How does a small protein grip a greasy surface while satisfying the polar groups around it? This site on the target, a DUF3227 domain-containing protein from the TACK group, mixes aliphatic and aromatic side chains with glycines that leave the backbone exposed and a few basic residues.

Target sequence: MEYSTLRKVIKDSIESGLSVLGDGPKDAIITHFLKRYRLRSLEDVAEYSKEFEEFLKLVFGAGAMYLLKAIVKKMFENLDLEYISTEMSFSEAVSEVRKMVKPIR

The starting design is a 77-residue helical minibinder: MEELGERLSITDWIRARLEYLDEREEAAQEKLEGIKDPKQREAVLEEFEEEHRRFVRRFRKEGKSFVEIIKAIVERQ

Backbone model:
């Protein structure tokens, strides 16, 4: 799998997971996240997964865990993978799926 | 009376939360501007950490925990 495809899957999974809150809140969360971390695209979460996880914890406190788990579930579904562990953090899950990307030479 | 609390949409609540966090971050950066002493910088950062903890605690005082609210929303999907 190409890295650009993985970046897009991560973005789409975040959008799908956050949509449970409604499109308005989803867009607001994404806009504020990108501004706070000076990122151009939600795809950048592939490289800033710990920052995204921390941001959701700042916004939602302990409630962030439910949103992050929903995002991870969407990500695994979008990659056609078995969702194996509910104990895996979002940043750990992103790290694991990045291992599926082979270096292009 | 409590109906006013029910009329606060999840959208409005999240937007207010996001605005609060942005305002506190800007205030922290302004207060740290020009402070070079490590002990003084640590004191400022601890003040903002304590303010953040108080902000989160406020949502827990409204009869429902923030966790319970988010859990219910996620589980309805």
């Amino acid at each position: 799998m190409e890295y650009s495809t993985l970046r897009k899957v991560i973005k789409d999974s975040i959008e799908s997971g956050l949509s449970v809150l409604g499109d308005g809140p989803k867009d607001a969360i994404i806009t504020h996240f990108l501004k706070r971390y000076r990122l151009r695209s939600l795809e950048d979460v592939a490289e800033y997964s710990k920052e995204f996880e921390e941001f959701l914890k700042l916004v939602f406190g302990a409630g962030a865990m439910y949103l992050l788990k929903a995002i991870v579930k969407k990500m695994f579904e979008n990659l056609d993978l078995e969702y194996i562990s509910t104990e895996m953090s979002f940043s750990e899950a992103v790290s694991e799926v990045r291992k599926m990307v082979k270096p292009i030479r | 009376m409590e109906e006013l609390g029910e009329r606060l949409s999840i959208t409005d609540w999240i937007r207010a939360r996001l605005e609060y966090l942005d305002e506190r971050e800007e205030a922290a950066q302004e207060k740290l501007e020009g402070i070079k002493d490590p002990k003084q910088r640590e004191a400022v950062l601890e003040e903002f950490e304590e303010e953040h903890r108080r902000f989160v605690r406020r949502f827990r005082k409204e009869g429902k925990s923030f966790v319970e609210i988010i859990k219910a929303i996620v589980e309805r999907q």

All structures and outcomes here are computed predictions, not laboratory measurements. Each mutant is built on and compared with the template, the best design so far. Residues belong to the binder unless identified as the target's.

## Mutant 1

Do Arg17 to Lys and Lys71 to Tyr do anything to binding?

Prediction: Yes, they weaken it greatly. In the template, Arg17 hydrogen-bonds to the backbone of target Leu58 and Val59, and Lys71 rests on target Tyr66. The mutant cannot be placed reliably, so its contacts offer no explanation. The template stays.

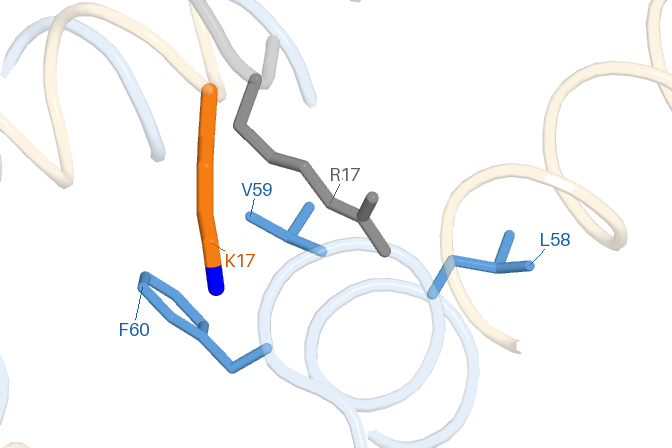
Arg17 to Lys near target Leu58, Val59 and Phe60, with the old side chain gray, the new orange and target residues blue. Throughout, dashed lines are the polar contacts of just the one model drawn; the discussion ignores those that don't recur across predictions.

## Mutant 2

How does Arg15 to Tyr affect binding?

Prediction: Favourably; binding improves. Arg15, in the first helix, only grazes target Gly24 and Ala28, whereas tyrosine packs against them. A flat ring probably suits the shallow surface these small residues form. This becomes the template.

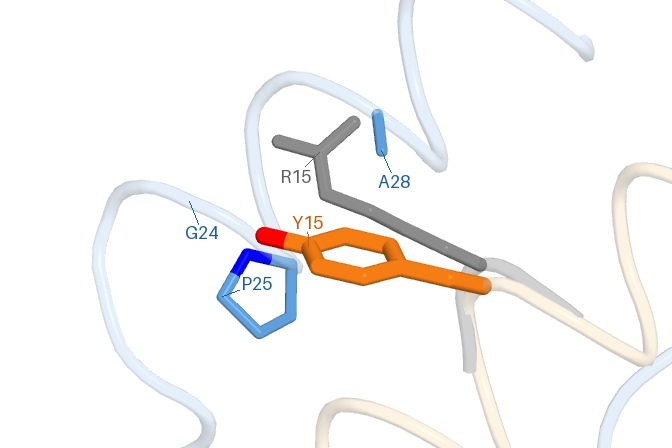
Arg15 to Tyr beside target Gly24, Pro25 and Ala28.

## Mutant 3

If the budget covers only improvements, does Arg17 to Val with Phe66 to Val qualify?

Prediction: It qualifies; binding goes up. Position 17 still contacts target Val59, and position 66, in the second helix, still contacts target Phe60. Trp13 now reaches that ring too, and His52 hydrogen-bonds to the backbone of target Leu58. Smaller side chains may let their neighbours settle closer, though neither mutation is tested alone. Both are kept.

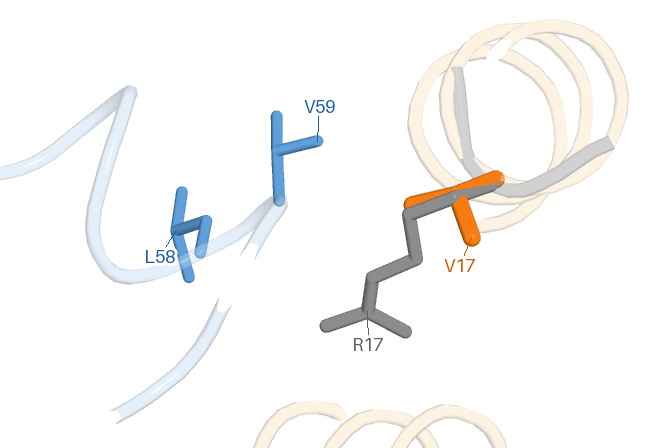
Arg17 to Val beside target Leu58 and Val59.

## Mutant 4

Do Leu18 to Met, Leu21 to Lys and Ile70 to Leu change binding at all?

Prediction: Yes, they weaken it sharply, and no trustworthy complex emerges. In the template, Leu18 lies against target Ala28, Ile29, His32 and Phe55, binder Leu21 against target Leu58 and Val59, and binder Ile70 against target Phe60, Gly63 and Leu67. Reshaping this largely nonpolar face while adding charge may spoil the fit. None is kept.

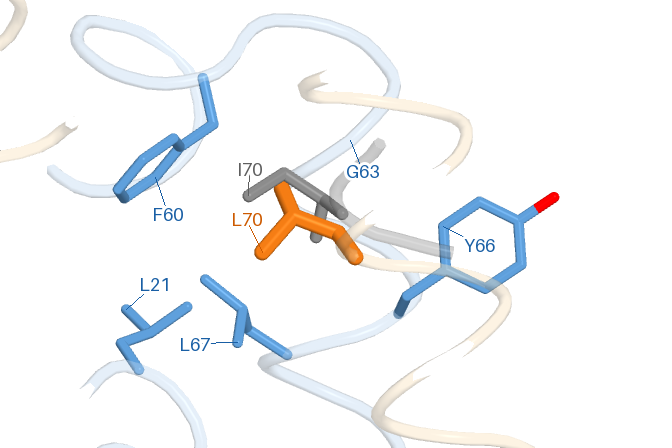
Ile70 to Leu among target Phe60, Gly63 and Leu67.

## Mutant 5

What is the effect of Glu25 to Asp, Val56 to Phe and Gly63 to Gln?

Prediction: Favourable; binding improves. Asp25 keeps the salt bridge to target Arg36 and also packs against it. Phe56 makes fuller contact with target Leu58 than valine does, and Gln63 brushes target Phe60, Gly61 and Ala62. The extra packing may help, but the credit cannot be divided. All three enter the template.

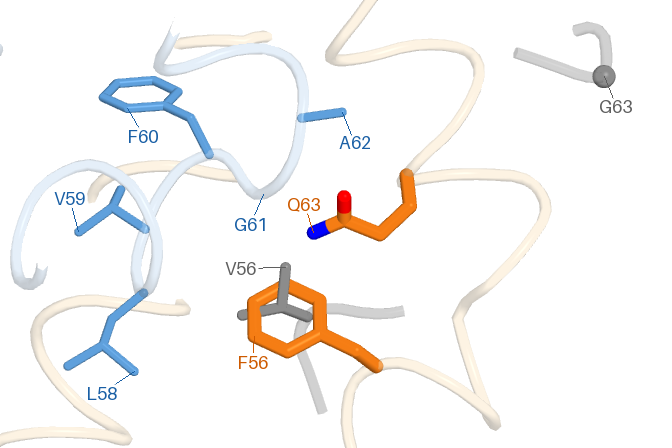
Val56 to Phe and Gly63 to Gln near target Leu58 through Ala62, with the old binder laid onto the new pose.

## Mutant 6

Does Tyr15 to Asn qualify as an improvement?

Prediction: It doesn't; binding goes down. Tyrosine covers target Pro25 and Ala28, while the short, polar asparagine scarcely reaches the alanine. As with arginine, the likely shortfall is the lack of a broad packing surface. Tyr15 stays.

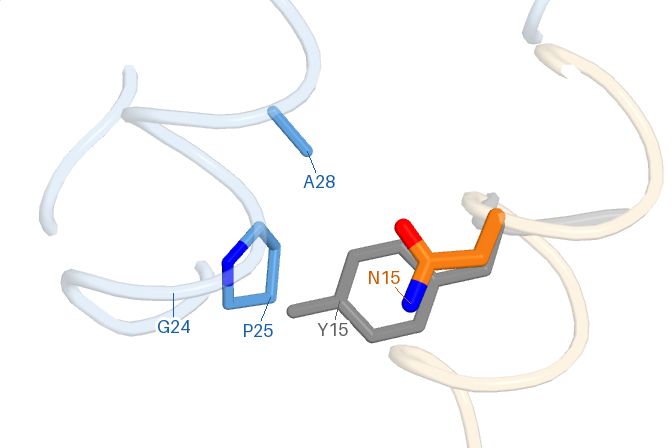
Tyr15 to Asn beside target Gly24, Pro25 and Ala28.

## Mutant 7

Do Thr11 to Ala, His52 to Val and Lys61 to Pro make any difference?

Prediction: Yes, they weaken binding. Ala11 loses most of threonine's contact with target Pro25, and Val52 gives up the hydrogen bond and most packing with target Leu58. Position 61 has no stable partner either way, but proline may strain the helix. The template stands.

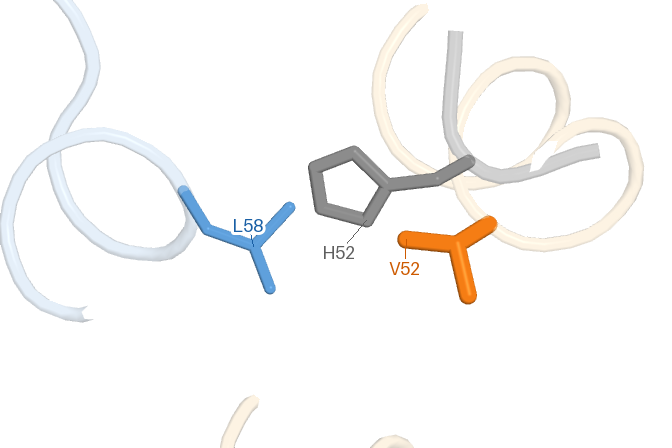
His52 to Val beside target Leu58.

## Mutant 8

How would you characterise the effect of Ile70 to Lys?

Prediction: Very unfavourable; binding suffers badly. Isoleucine packs against target Phe60 and Leu67. Lysine instead leans on target Tyr66 and hydrogen-bonds to it, and the binder shifts. The cost of burying a charge probably drives it from the nonpolar patch. Ile70 stays.

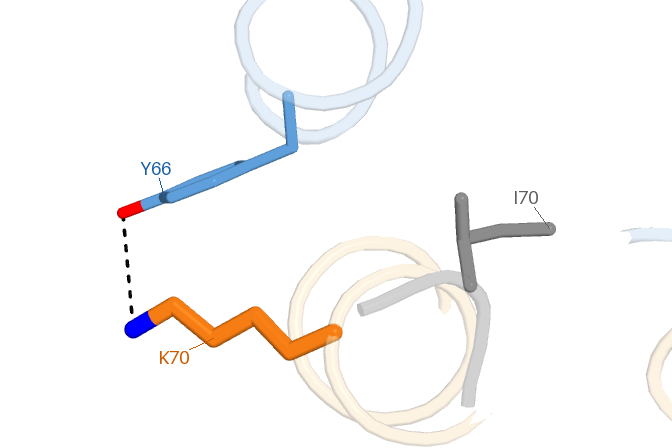
Ile70 to Lys near target Tyr66, with the old binder laid onto the new pose.

## Mutant 9

Do Leu18 to Arg, Lys71 to Pro and Gln77 to Leu earn a place on a tight budget?

Prediction: They don't; binding falls steeply, with no dependable pose to inspect. Arginine brings charge to the patch around target Ile29, proline may distort the helix facing target Tyr66, and leucine replaces the terminal residue touching target Val20. Any could contribute, and none is kept.

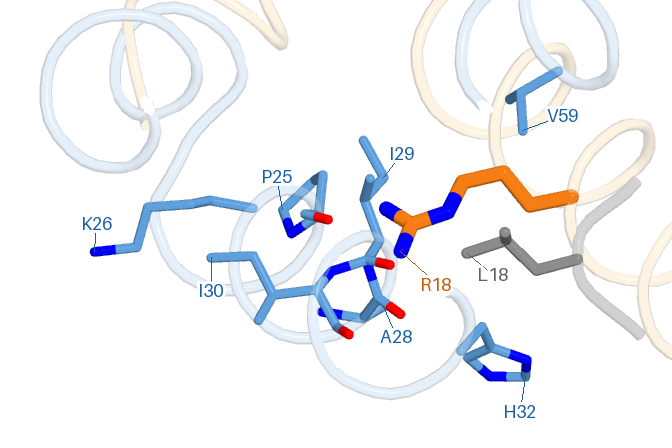
Leu18 to Arg near target Ala28, Ile29 and His32, with the mutant laid onto the template's pose.

## Mutant 10

Does Gln63 to Arg do anything to binding?

Prediction: Yes, it weakens it. Where glutamine only skims the surface, arginine hydrogen-bonds to the backbone of target Lys57 and Leu58. However, binder Trp13 and His52 lose their own bonds to the target backbone, so the new bonds may displace more useful ones. Gln63 stays.

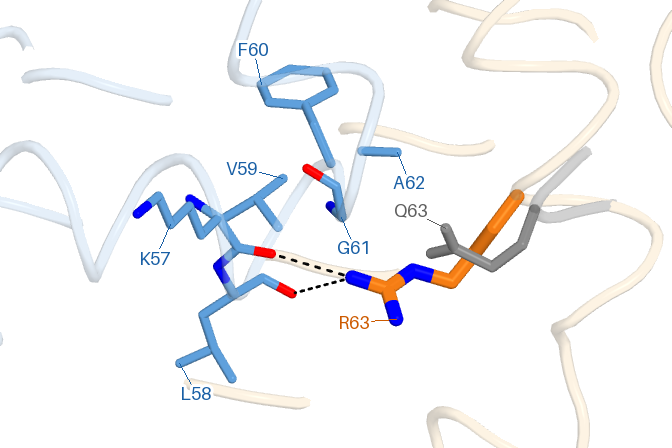
Gln63 to Arg beside target Lys57 through Ala62.

## Mutant 11

What effect do Ile14 to Val, His52 to Val and Lys71 to Pro have?

Prediction: A strongly unfavourable one; binding suffers, and the binder's placement is uncertain. In the template, Ile14 contacts target Ile29 and Phe60. Trimming it, removing the hydrogen-bonding ring of His52 and putting proline in a helix are all possible causes. The template is unchanged.

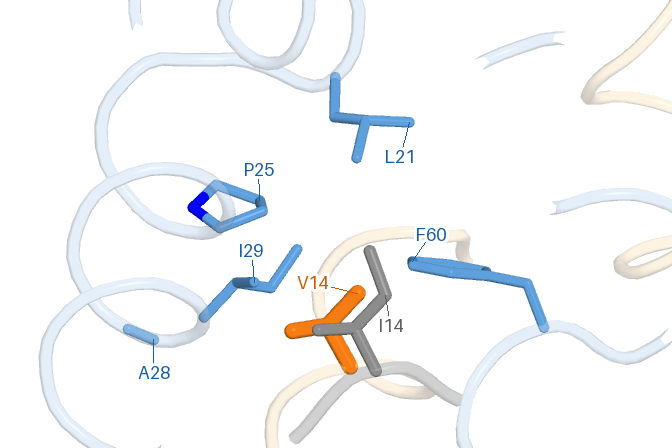
Ile14 to Val among target Pro25, Ile29 and Phe60.

## Mutant 12

Do Trp13 to Phe, Asp22 to Gly and His52 to Val qualify as an improvement?

Prediction: They don't; binding drops sharply. Positions 13 and 52 lose their hydrogen bonds to the backbone of target Val59 and Leu58. Gly22 loses aspartate's hydrogen bond to target His32 and salt bridge to target Lys35. These combined polar losses probably outweigh the contacts gained elsewhere. None is kept.

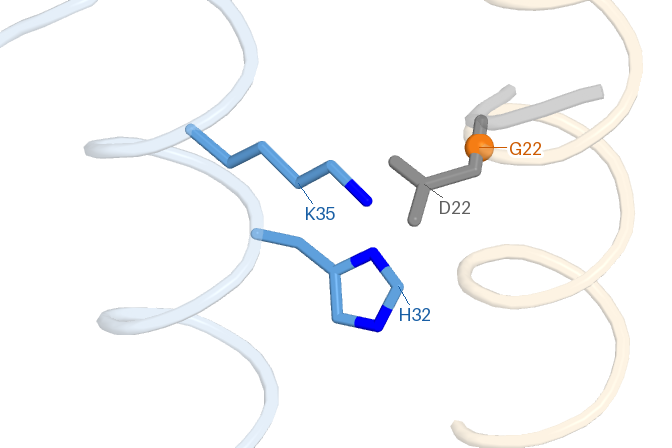
Asp22 to Gly beside target His32 and Lys35.

## Mutant 13

Do Ile14 to Val, Gln29 to Arg and Pro38 to Glu alter binding at all?

Prediction: Yes, they strengthen it. Val14 retains contact with target Ile29 and Phe60 and adds target Pro25, while Trp13 regains packing on target Phe60. Neither Arg29 nor Glu38 holds a lasting contact, though replacing proline may steady the second helix. Other contacts are lost, so the cause is unclear. All three are carried forward.

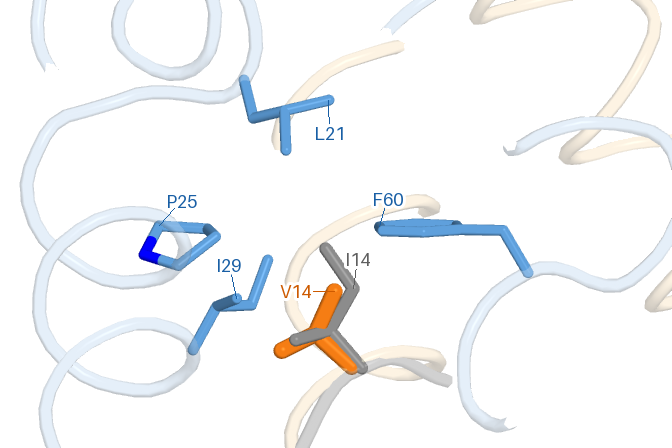
Ile14 to Val among target Leu21, Pro25, Ile29 and Phe60.

## Mutant 14

How do Tyr15 to Gln, Val17 to Leu and Asp25 to Tyr affect binding?

Prediction: Very unfavourably; binding suffers, and no reliable arrangement is found. The mutations remove the ring over target Ala28, add bulk beside target Val59 and take away the charge paired with target Arg36. Each is a plausible cost. The template stays.

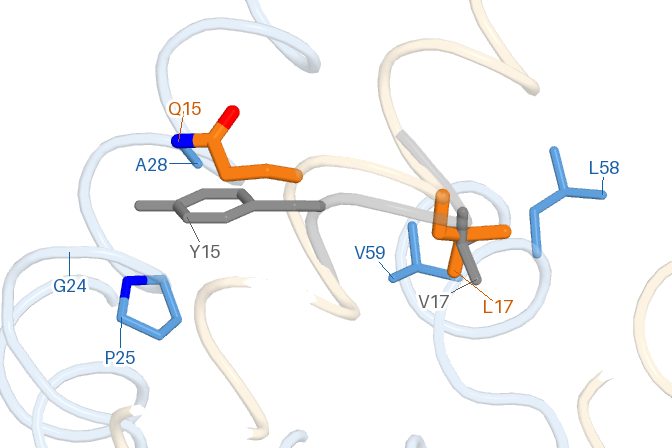
Tyr15 to Gln and Val17 to Leu near target Pro25, Ala28, Leu58 and Val59.

## Mutant 15

If only gains count, do Glu19 to Asp, Lys71 to Arg and Glu75 to Ala qualify?

Prediction: They don't; binding is about flat. Arginine lies against target Tyr66 as lysine does, suggesting that either long side chain serves. Positions 19 and 75 make no persistent contact before or after. The template is retained.

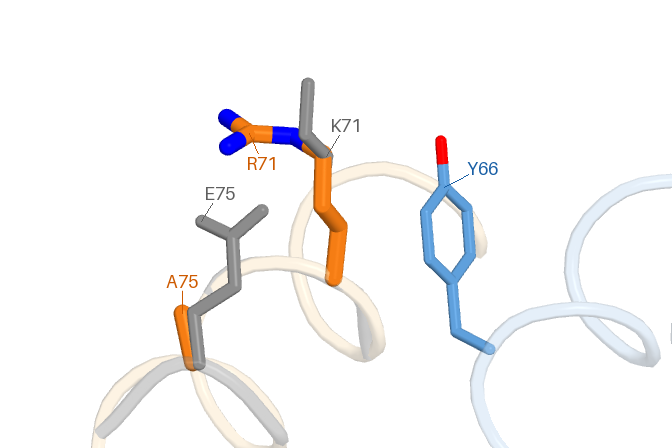
Lys71 to Arg and Glu75 to Ala, shown with target Tyr66.

## Mutant 16

Do Leu21 to Tyr, His52 to Leu and Phe56 to Trp do anything to binding?

Prediction: Yes, they weaken it. Tyr21 adds a hydrogen bond to target Arg36, and Trp56 spreads across target Leu58 through Gly61. Yet binder positions 52 and 63 lose their bonds to the target backbone, and Trp13 leaves target Phe60. The larger rings may crowd their neighbours, or losing histidine may matter more. None is kept.

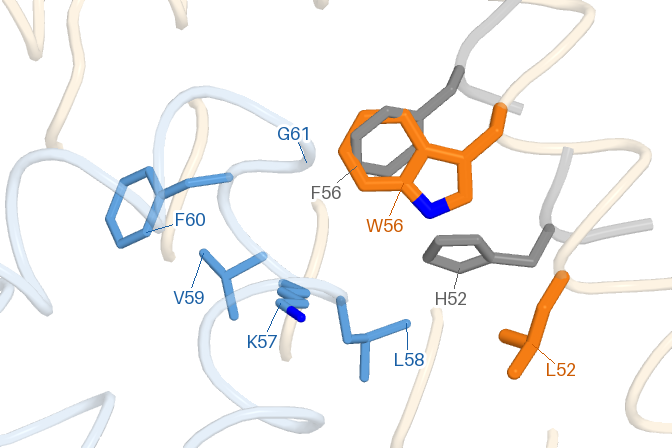
Phe56 to Trp and His52 to Leu beside target Lys57 through Gly61.

## Mutant 17

What is the effect of Leu18 to Glu, Asp22 to Thr and Phe56 to Tyr?

Prediction: Strongly unfavourable; binding suffers. Glu18 still touches target His32 but abandons target Ala28, Ile29 and Phe55, plausibly because a carboxylate resists burial. Thr22 loses the bond to target His32, and Tyr56 trades packing on target Phe60 for a hydrogen bond to the backbone of target Leu58. The template stands.

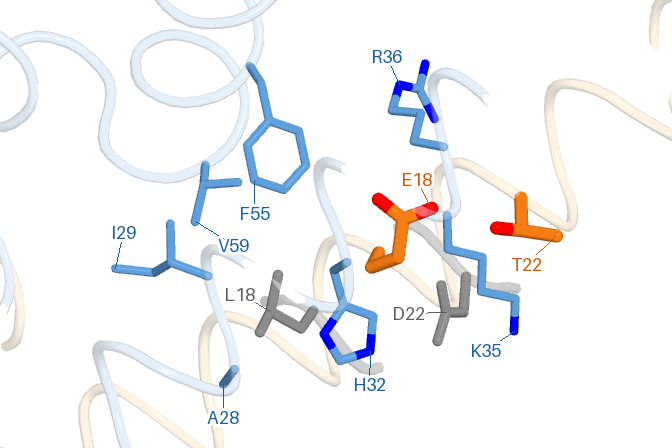
Leu18 to Glu and Asp22 to Thr near target Ala28, Ile29, His32 and Phe55.

## Mutant 18

Does Trp13 to Phe earn a place on a tight budget?

Prediction: It doesn't; binding goes down. Phenylalanine packs against target Val59 and Phe60 but lacks the ring NH that tryptophan donates to the backbone of target Val59. Binder His52 also loses its hydrogen bond. Aromatic packing alone seems a poorer match, so Trp13 stays.

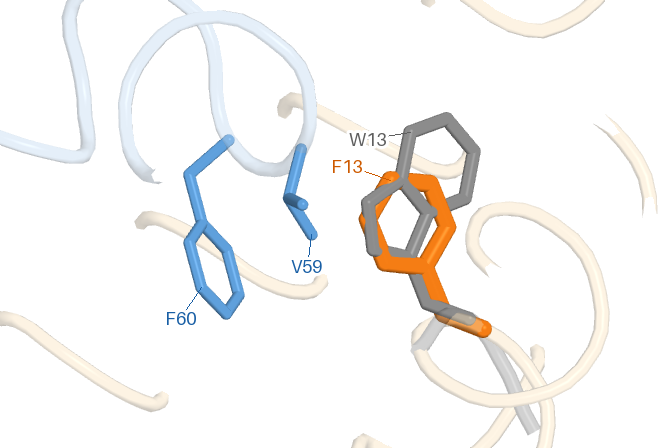
Trp13 to Phe beside target Val59 and Phe60.

## What the predictions favour

Mutant 13 is the best design overall and is predicted to bind far better than the start. It also carries the mutations from mutants 2, 3 and 5.

Final sequence: MEELGERLSITDWVYAVLEYLDERDEAAREKLEGIKDEKQREAVLEEFEEEHRRFFRRFRKEQKSVVEIIKAIVERQ

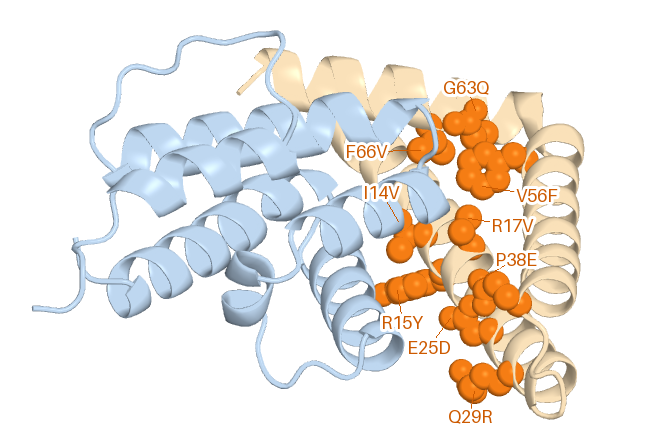
The final complex, with the target pale blue, the binder pale orange and side chains that differ from the start as orange spheres.

The predictions favour a nonpolar centre. Binder Val14, Phe56, Val66 and Ile70 gather around target Phe60, Val17 meets target Val59, and Leu18 covers the patch around target Ile29. At position 15, tyrosine's ring over target Ala28 does better than arginine or asparagine.

They also favour well-placed polar partners: Trp13, His52 and Gln63 for the backbone of target Leu58 through Phe60, and acidic Asp22 and Asp25 for target His32 and Arg36. Single mutations support Trp13, Tyr15, Gln63 and Ile70; the other preferences are inferred from combinations.

The predictions argue against charge at position 70 and, less directly, at 18, against proline within the second helix, and against larger side chains that gain contacts while existing hydrogen bonds to the target backbone are lost.